# Shaping a minibinder against a Nocardia WXG100 protein

The target is a Nocardia protein of the WXG100 family, associated with type VII secretion. Its binding site spans several helices and the loops near its N-terminus.

Target sequence: MSTPNFNYGQSEIKAFNDAASGGVVHFDESAVRQAVGLYDKMINGLKGIRRNLTTLEDGSGFGGFDSGRQLQSGFSRKAADGIAVIDQLIDGAMQLQEAYLRAGGLFKEADKLNGDRIKIVGDLEAEDRKK

Starting 84-residue minibinder: SYLLKFANINFEILDIAFKNIKNAKALRLLLLISEAMVLKFYLYFPDDPKEEELKEIEEKFDEFYKELKEAEKEEKKEEKKKSN

Predicted complex (target, then binder):
């Protein structure tokens, strides 16, 4: 079973990034850095949620699970779907950071972030395929 | 709730975008992206947001859609002037 590839606005993200790369969108460097920083905050929060869901997916907690058996299979499936959605949201947020950096003329920073994103997303996808 | 926290970060970003970007098509793309991301988060996380939080999120998106419509009107008026 493949991980669902849900629509989280990826086509619109690509269109925005293309517009930024083509010089159609201009954005003040200070405002770009503020937006990128907010996406960093979003990504860090998503990673925290991901860690919590990974714990629930593994079923590794014992102390609080005396009554949790009746939810076990359904909760594990929801946790796995949530992890996939989190990974897609992280990827989308990083693509938006790249687009904002390009819109502010910060092309070298955008290119570096693109390389970082490919590594991070690749690692997340490898974890998701581990069953 | 995690949903309200996630949505509020998106709203802060949208506020920056609407104050700094003049291209209405780009603003529409960003608003659609933000709404899709928040909706996806809402549908797939074991979060139990209060009805008041959901209403607050809906009202904020409505406000940004109103701002978008104003930006689109201004863009059309500028296109008319240039076509004369």
């Amino acid at each position: 079973m493949s991980t669902p590839n849900f629509n989280y606005g990826q086509s619109e993200i690509k269109a925005f990034n293309d517009a930024a790369s083509g010089g159609v969108v201009h954005f003040d460097e200070s405002a770009v850095r503020q937006a990128v920083g907010l996406y960093d905050k979003m990504i860090n929060g998503l990673k925290g949620i991901r860690r919590n869901l990974t714990t629930l997916e593994d079923g590794s907690g014992f102390g609080g699970f005396d009554s949790g058996r009746q939810l076990q299979s359904g909760f594990s499936r929801k946790a796995a779907d949530g992890i996939a959605v989190i990974d897609q949201l992280i990827d989308g947020a990083m693509q938006l950071q790249e687009a904002y950096l390009r819109a502010g003329g910060l092309f070298k920073e955008a290119d570096k972030l693109n390389g970082d994103r490919i590594k991070i997303v690749g690692d997340l996808e490898a974890e998701d395929r581990k069953k | 709730s995690y949903l309200l926290k996630f949505a509020n970060i998106n709203f802060e970003i949208l506020d920056i975008a609407f104050k700094n970007i003049k291209n209405a098509k780009a603003l529409r793309l960003l608003l659609l992206i933000s709404e899709a991301m928040v909706l996806k988060f809402y549908l797939y996380f074991p979060d139990d947001p209060k009805e008041e939080e959901l209403k607050e999120i809906e009202e904020k998106f409505d406000e940004f859609y109103k701002e978008l419509k104003e930006a689109e009107k201004e863009e059309k008026k500028e296109e008319k002037k240039k076509s004369n």

All structures and binding changes here are computed, not measured. Each step makes substitutions in the template, the best binder so far, which changes only when a variant improves on it.

## The helical face

Step 1. If the template acquires Ile33Phe/Phe41Tyr, which way does predicted binding move?

Result: Sharply downward, with no reliable pose. In the template, Ile33 meets target Glu12, Ile13 and Leu96, while Phe41 meets target Leu46, Ile49 and Leu89. Extra bulk or a buried hydroxyl could be responsible.

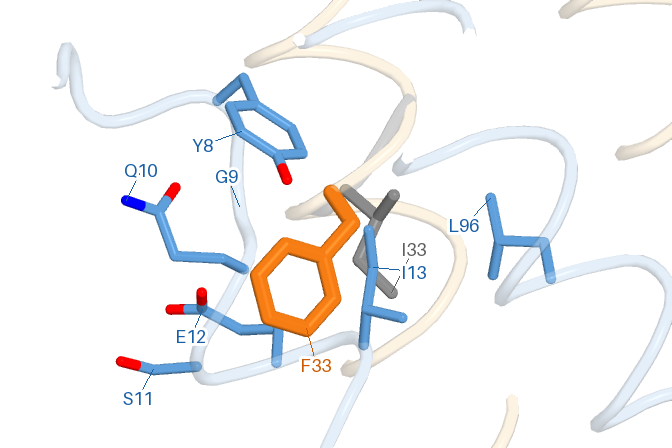
Ile33Phe laid onto the template's pose near target Glu12, Ile13 and Leu96, with the old side chain gray, the new orange and target residues blue. Only one of the repeated predictions is pictured each time, with dashes for its possible hydrogen bonds; the text counts only contacts that most of the models share.

Step 2. Would Phe6Tyr/Asn10Ser help or hurt the modelled interaction?

Result: Hurt. The binder's new Tyr6 keeps target Met42 and Leu46 but loses Leu89. Position 10 only grazes target Met42 either way. Lost packing may contribute, though neither substitution is isolated.

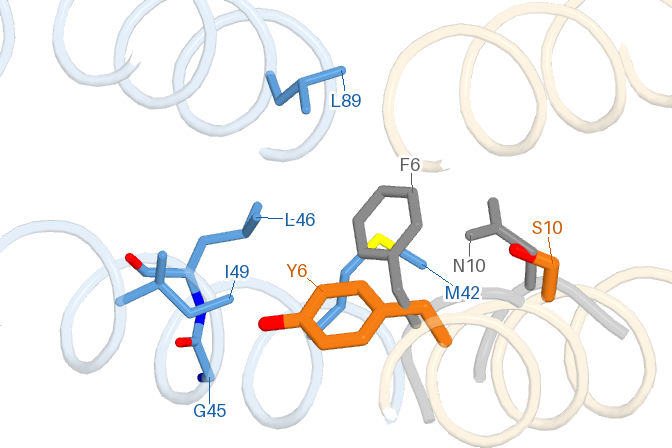
Phe6Tyr/Asn10Ser beside target Met42, Leu46 and Leu89.

Step 3. What is the predicted binding outcome of Asn10Asp/Tyr44Asp?

Result: A reduction. Binder Asp44 still touches target Val85, but a carboxylate probably suits that greasy neighbour less than a ring. Binder Phe41 also loses target Leu46, although binder Asn23 gains a hydrogen bond to the target's Val24 backbone.

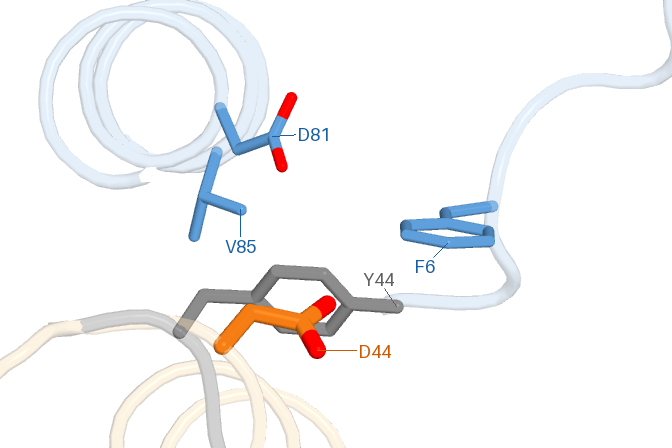
Tyr44Asp with target Phe6, Asp81 and Val85.

Step 4. How does Leu29Asn/Leu30Met/Ile33Glu affect the modelled bound state?

Result: It is strongly destabilised, and no dependable pose emerges. The original side chains together cover target Glu12, Ile13, Ala15, Phe16, Leu96 and Tyr100. Polar replacements plausibly spoil this largely nonpolar patch, and binder Glu33 might repel target Glu12.

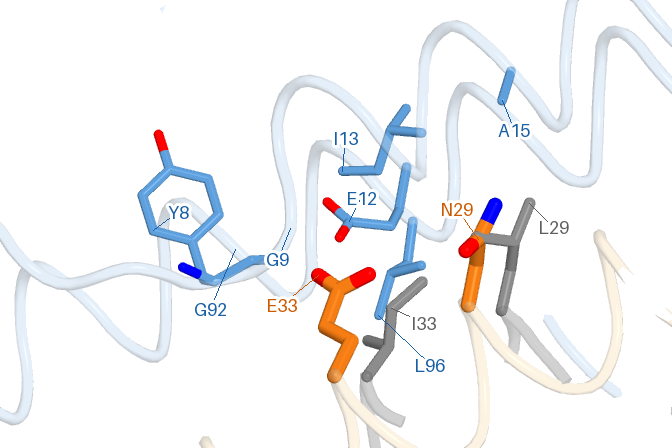
Ile33Glu and Leu29Asn near target Glu12, Ile13, Ala15 and Leu96.

Step 5. What binding consequence is expected from Ile16Tyr/Lys40His?

Result: Greatly reduced binding. Binder Ile16 rests against target Phe27, Ala31 and Gln34, whereas tyrosine merely brushes Ala31. Binder His40 trades target Val85 for Leu89. Binder Ile9, Asn20 and Phe41 also shed contacts, suggesting that the new rings disturb the wider fit.

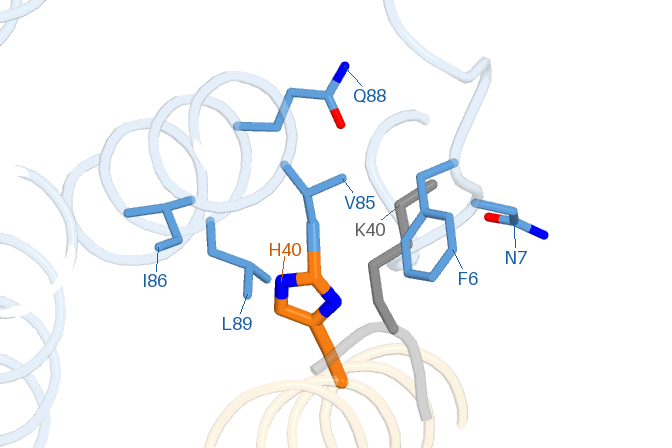
Lys40His among target Phe6, Val85 and Leu89.

Step 6. Where does Ile21Val/Ile33Thr/Phe41Met land in predicted binding relative to the template?

Result: Below it. Binder Val21 preserves contact with target Val25 and Phe27, but Thr33 retains only target Ile13, and Met41 scarcely reaches the leucines and isoleucines around it. Thinner hydrophobic packing is a likely cause.

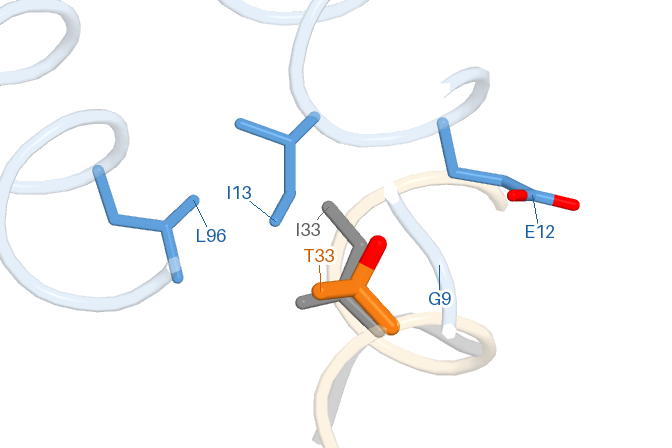
Ile33Thr beside target Glu12, Ile13 and Leu96.

## The target's N-terminal loop

Step 7. With Ala17Ser/Lys40Glu, which way does predicted binding move?

Result: Upward, and this variant becomes the template. Binder Ser17 hydrogen-bonds to target Tyr100, which alanine hardly touched. Binder Glu40 shifts from target Phe6 and Val85 to Asn7 and Tyr8, hydrogen-bonding to the Asn7 backbone. Either new bond could explain the gain.

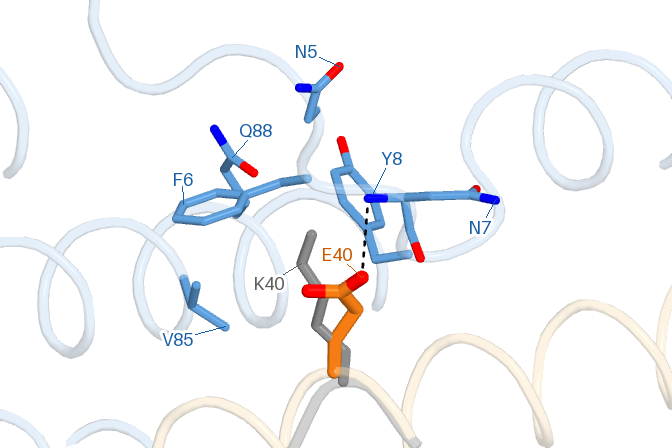
Lys40Glu with target Phe6, Asn7, Tyr8 and Val85.

Step 8. Would Asn20His/Glu40Asp help or hurt the modelled interaction?

Result: Neither, really. Binder His20 keeps target Phe27 and Ala31. The shorter Asp40 bonds to the backbone of target Tyr8 instead of Asn7, apparently an even exchange.

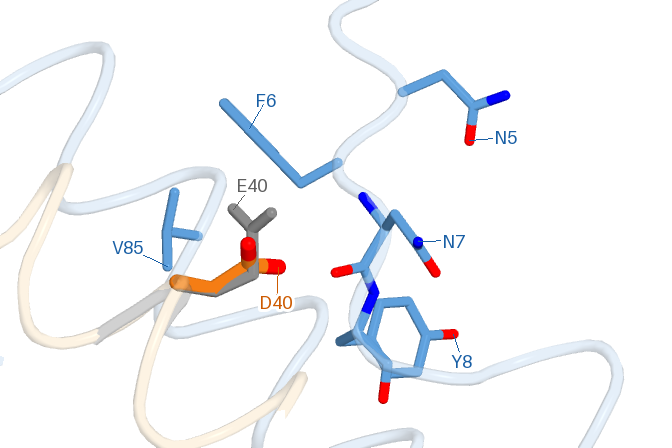
Glu40Asp beside target Asn7 and Tyr8.

Step 9. What is the predicted binding outcome of Phe6Tyr/Glu12Gly/Glu40Leu?

Result: No meaningful shift, so the template keeps Glu40. Binder Tyr6 holds target Met42 and Leu46, while Gly12 nearly loses target Leu38. Binder Leu40 gives up the hydrogen bond but nestles among target Phe6, Tyr8, Val85 and Leu89. Gains and losses may cancel.

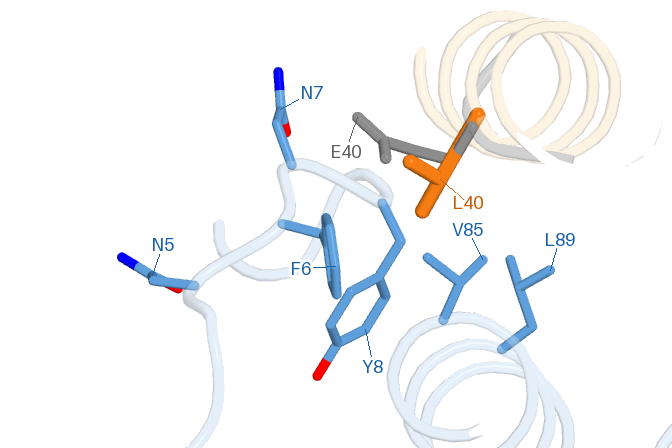
Glu40Leu among target Phe6, Tyr8, Val85 and Leu89.

Step 10. How does Ile9Val/Leu32Val/Tyr44Trp affect the modelled bound state?

Result: It is severely destabilised, leaving no trustworthy pose. In the template, Ile9 covers target Leu38, Lys41 and Met42, Leu32 meets target Glu12, and Tyr44 meets target Phe6, Asp81 and Val85. Valines may fall short, or tryptophan may crowd its site.

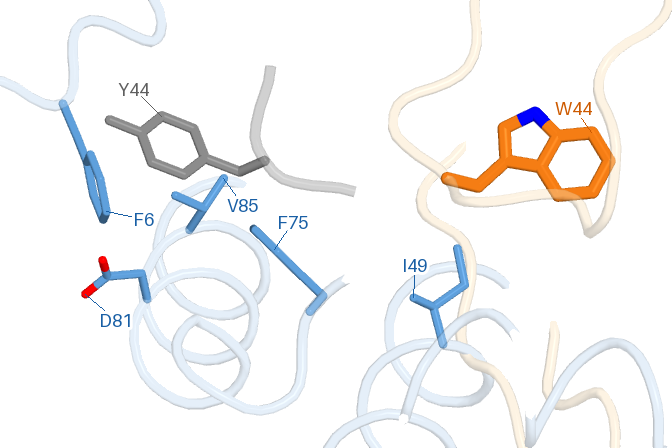
Tyr44Trp laid onto the template's pose near target Phe6, Asp81 and Val85.

Step 11. What binding consequence is expected from Glu12Trp/Glu40Tyr?

Result: Much weaker binding. Binder Trp12 still meets target Leu38. Tyr40 loses the backbone bond but reaches target Phe6, Tyr8, Val85, Gln88 and Leu89. Meanwhile, binder Ile16 loses target Phe27 and Ala31, and binder Phe41 loses target Leu46. Bulky rings may gain local contact at the expense of overall fit.

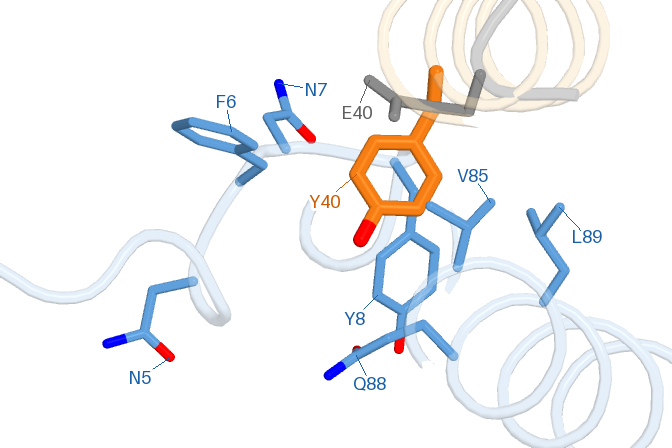
Glu40Tyr among target Phe6, Tyr8, Val85, Gln88 and Leu89.

## Helix 1 and the binder's connecting loop

Step 12. Where does Tyr2His/Ile21Ser land in predicted binding relative to the template?

Result: Above it, and both substitutions carry forward. Binder His2 keeps target Ile49, and Ser21 keeps target Phe27 while releasing Val25. Binder Ile13 gains target Tyr100, and target Phe27 swaps binder Ile16 for Ser17. The helix may settle better, but the contacts give no clear explanation.

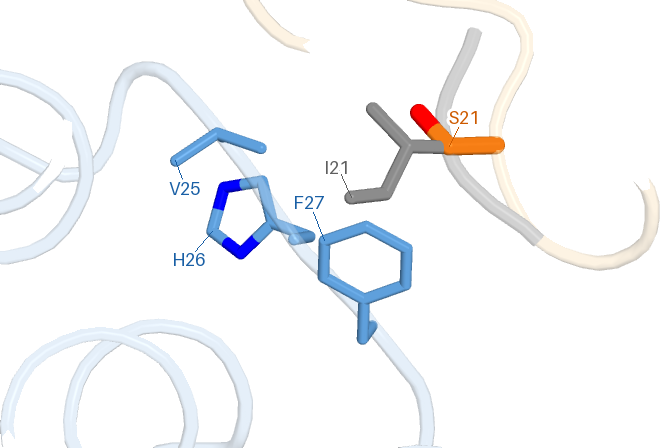
Ile21Ser beside target Val25, His26 and Phe27.

Step 13. With Ile13Tyr/Glu40Gln, which way does predicted binding move?

Result: Steeply downward, without a credible pose. Binder Ile13 sits against target Leu38, Tyr39 and Tyr100, where a large ring may not fit. Glutamine closely resembles the glutamate lying along target Phe6, Asn7 and Tyr8, so Tyr13 is the likelier, though unproven, cause.

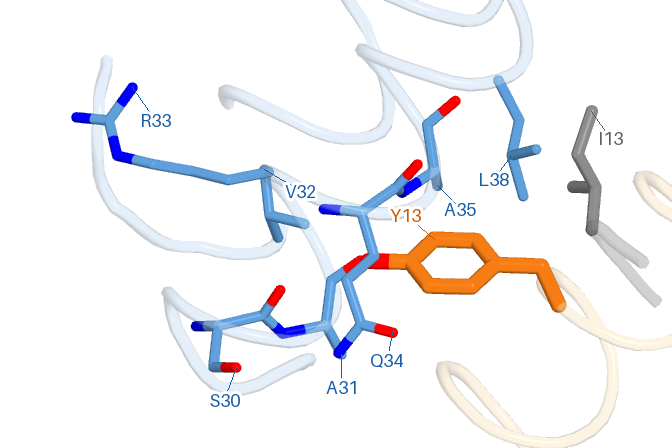
Ile13Tyr laid onto the template's pose near target Ala31, Gln34, Ala35 and Leu38.

Step 14. Would Ser21Ile/Leu30Met/Ile33Tyr help or hurt the modelled interaction?

Result: Hurt badly, and the pose becomes uncertain. Binder Ile21 simply restores the starting residue, while Met30 replaces a leucine touching target Phe16 and Tyr100. As in step 1, an aromatic ring at binder position 33 may crowd target Ile13 and Leu96.

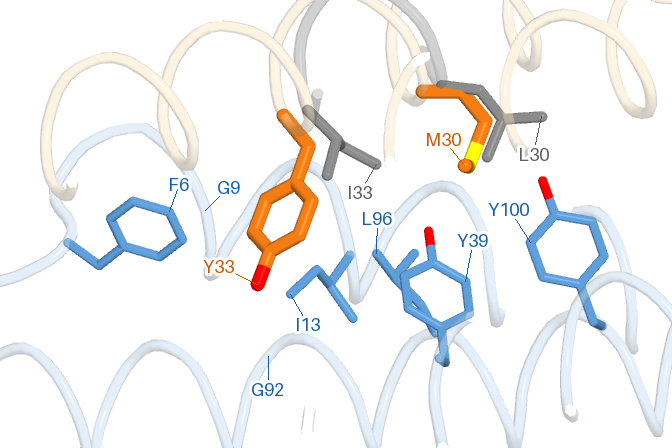
Ile33Tyr and Leu30Met near target Ile13, Leu96 and Tyr100.

## Along helix 2

Step 15. What is the predicted binding outcome of Ala36Ser/Leu39Lys/Glu40Leu?

Result: An improvement, making this the template. Binder Ser36 stays against target Tyr8, and position 39 makes no lasting contact before or after. As in step 9, Leu40 fits among target Phe6, Tyr8, Val85 and Leu89, and binder Met37 gains target Gly92 and Leu96. This nonpolar packing plausibly helps, but that earlier variant was level, so leucine cannot take sole credit.

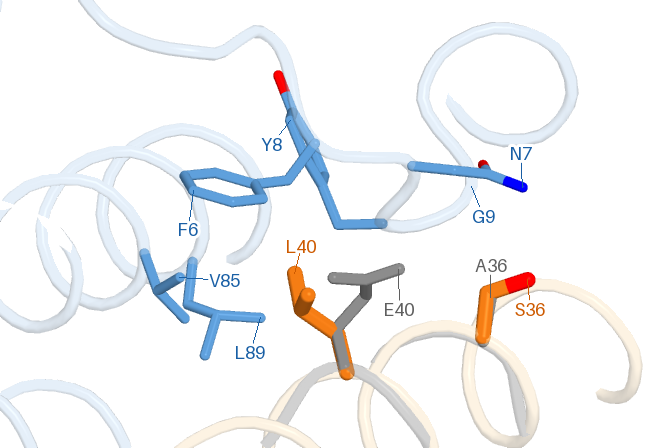
Glu40Leu and Ala36Ser with target Phe6, Tyr8, Val85 and Leu89.

Step 16. How does Leu29Arg/Ile33Val affect the modelled bound state?

Result: It is essentially unaltered. Binder Arg29 retains target Glu12, Ala15 and Phe16 and adds a salt bridge to that glutamate. Binder Val33 loses target Leu96, perhaps offsetting any benefit.

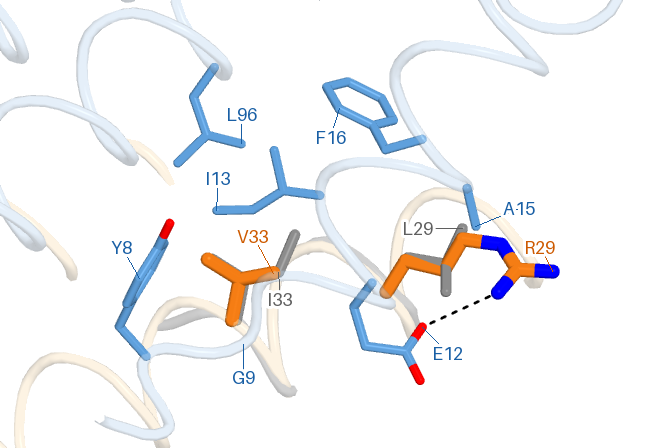
Ile33Val and Leu29Arg near target Glu12, Ile13, Phe16 and Leu96.

Step 17. What binding consequence is expected from Phe6Asp/Ser21Pro/Leu30Pro?

Result: Greatly reduced binding. Binder Asp6 abandons target Leu46 and Leu89 and only skims Met42. Binder Pro21 loses target Phe27, and Pro30 loses target Tyr100. Charge on a hydrophobic patch and proline within a helix are both plausible causes.

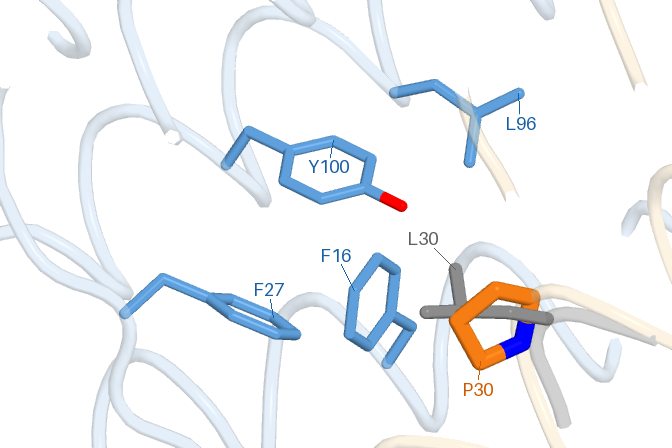
Leu30Pro beside target Phe16, Leu96 and Tyr100.

Step 18. Where does Ile33Ala/Ser36Gln land in predicted binding relative to the template?

Result: On par. Binder Ala33 keeps only target Ile13, while Gln36 reaches target Asn7, Tyr8 and Gly9 and hydrogen-bonds to the Asn7 backbone. The new bond may compensate for lost packing.

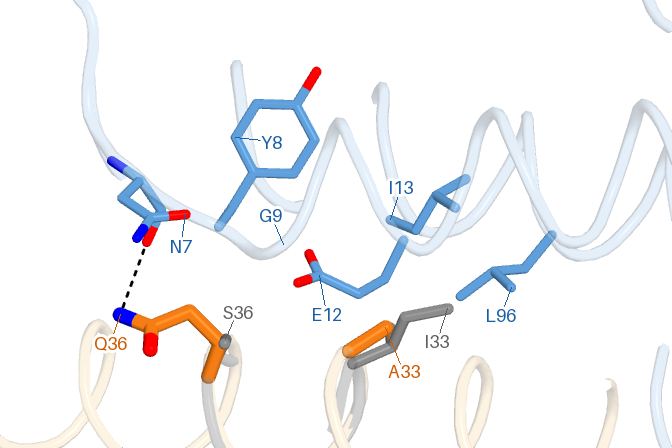
Ile33Ala/Ser36Gln near target Asn7, Tyr8, Gly9 and Ile13.

## The whole interface

The best design comes from step 15 and carries Tyr2His/Ala17Ser/Ile21Ser/Ala36Ser/Leu39Lys/Lys40Leu. Its interface is confidently modelled, and its predicted binding is far better than the starting design's.

Final sequence: SHLLKFANINFEILDISFKNSKNAKALRLLLLISESMVKLFYLYFPDDPKEEELKEIEEKFDEFYKELKEAEKEEKKEEKKKSN

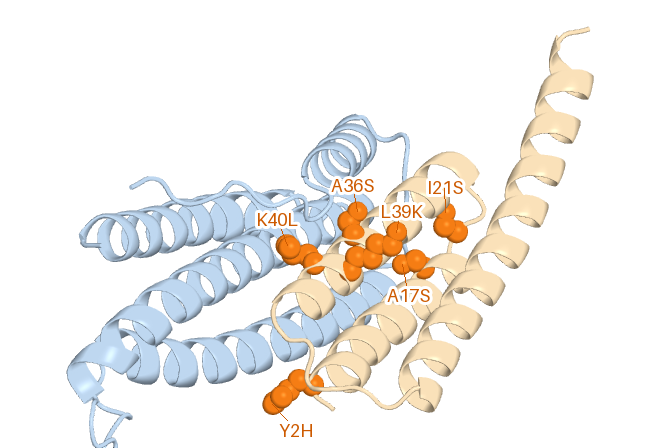
The final complex, with the target pale blue, the binder pale orange and side chains that differ from the start as orange spheres.

The predictions favor a closely fitted, mostly hydrophobic face, though grouped substitutions leave individual contributions uncertain. On binder helix 1, Phe6, Ile9, Ile13 and Ile16 cover the target from Ala31 to Leu46, and a small hydroxyl at position 17 bonds to target Tyr100. On helix 2, Leu30, Ile33 and Met37 cover target Ile13, Phe16 and Leu96, while binder Phe41, Tyr44 and Phe45 supply rings for the patch around target Ile49 and Val85.

Binder position 40 accepts either leucine for packing or an acid that bonds to the target's loop backbone. Position 33 suits isoleucine, with valine or alanine tolerated alongside a new polar contact nearby. Position 29 accepts leucine or arginine, and serine suits position 21.

The predictions argue against variants with aromatic rings at binder positions 13, 16, 33 or 40, acids at 6, 33 or 44, or proline within helix 2.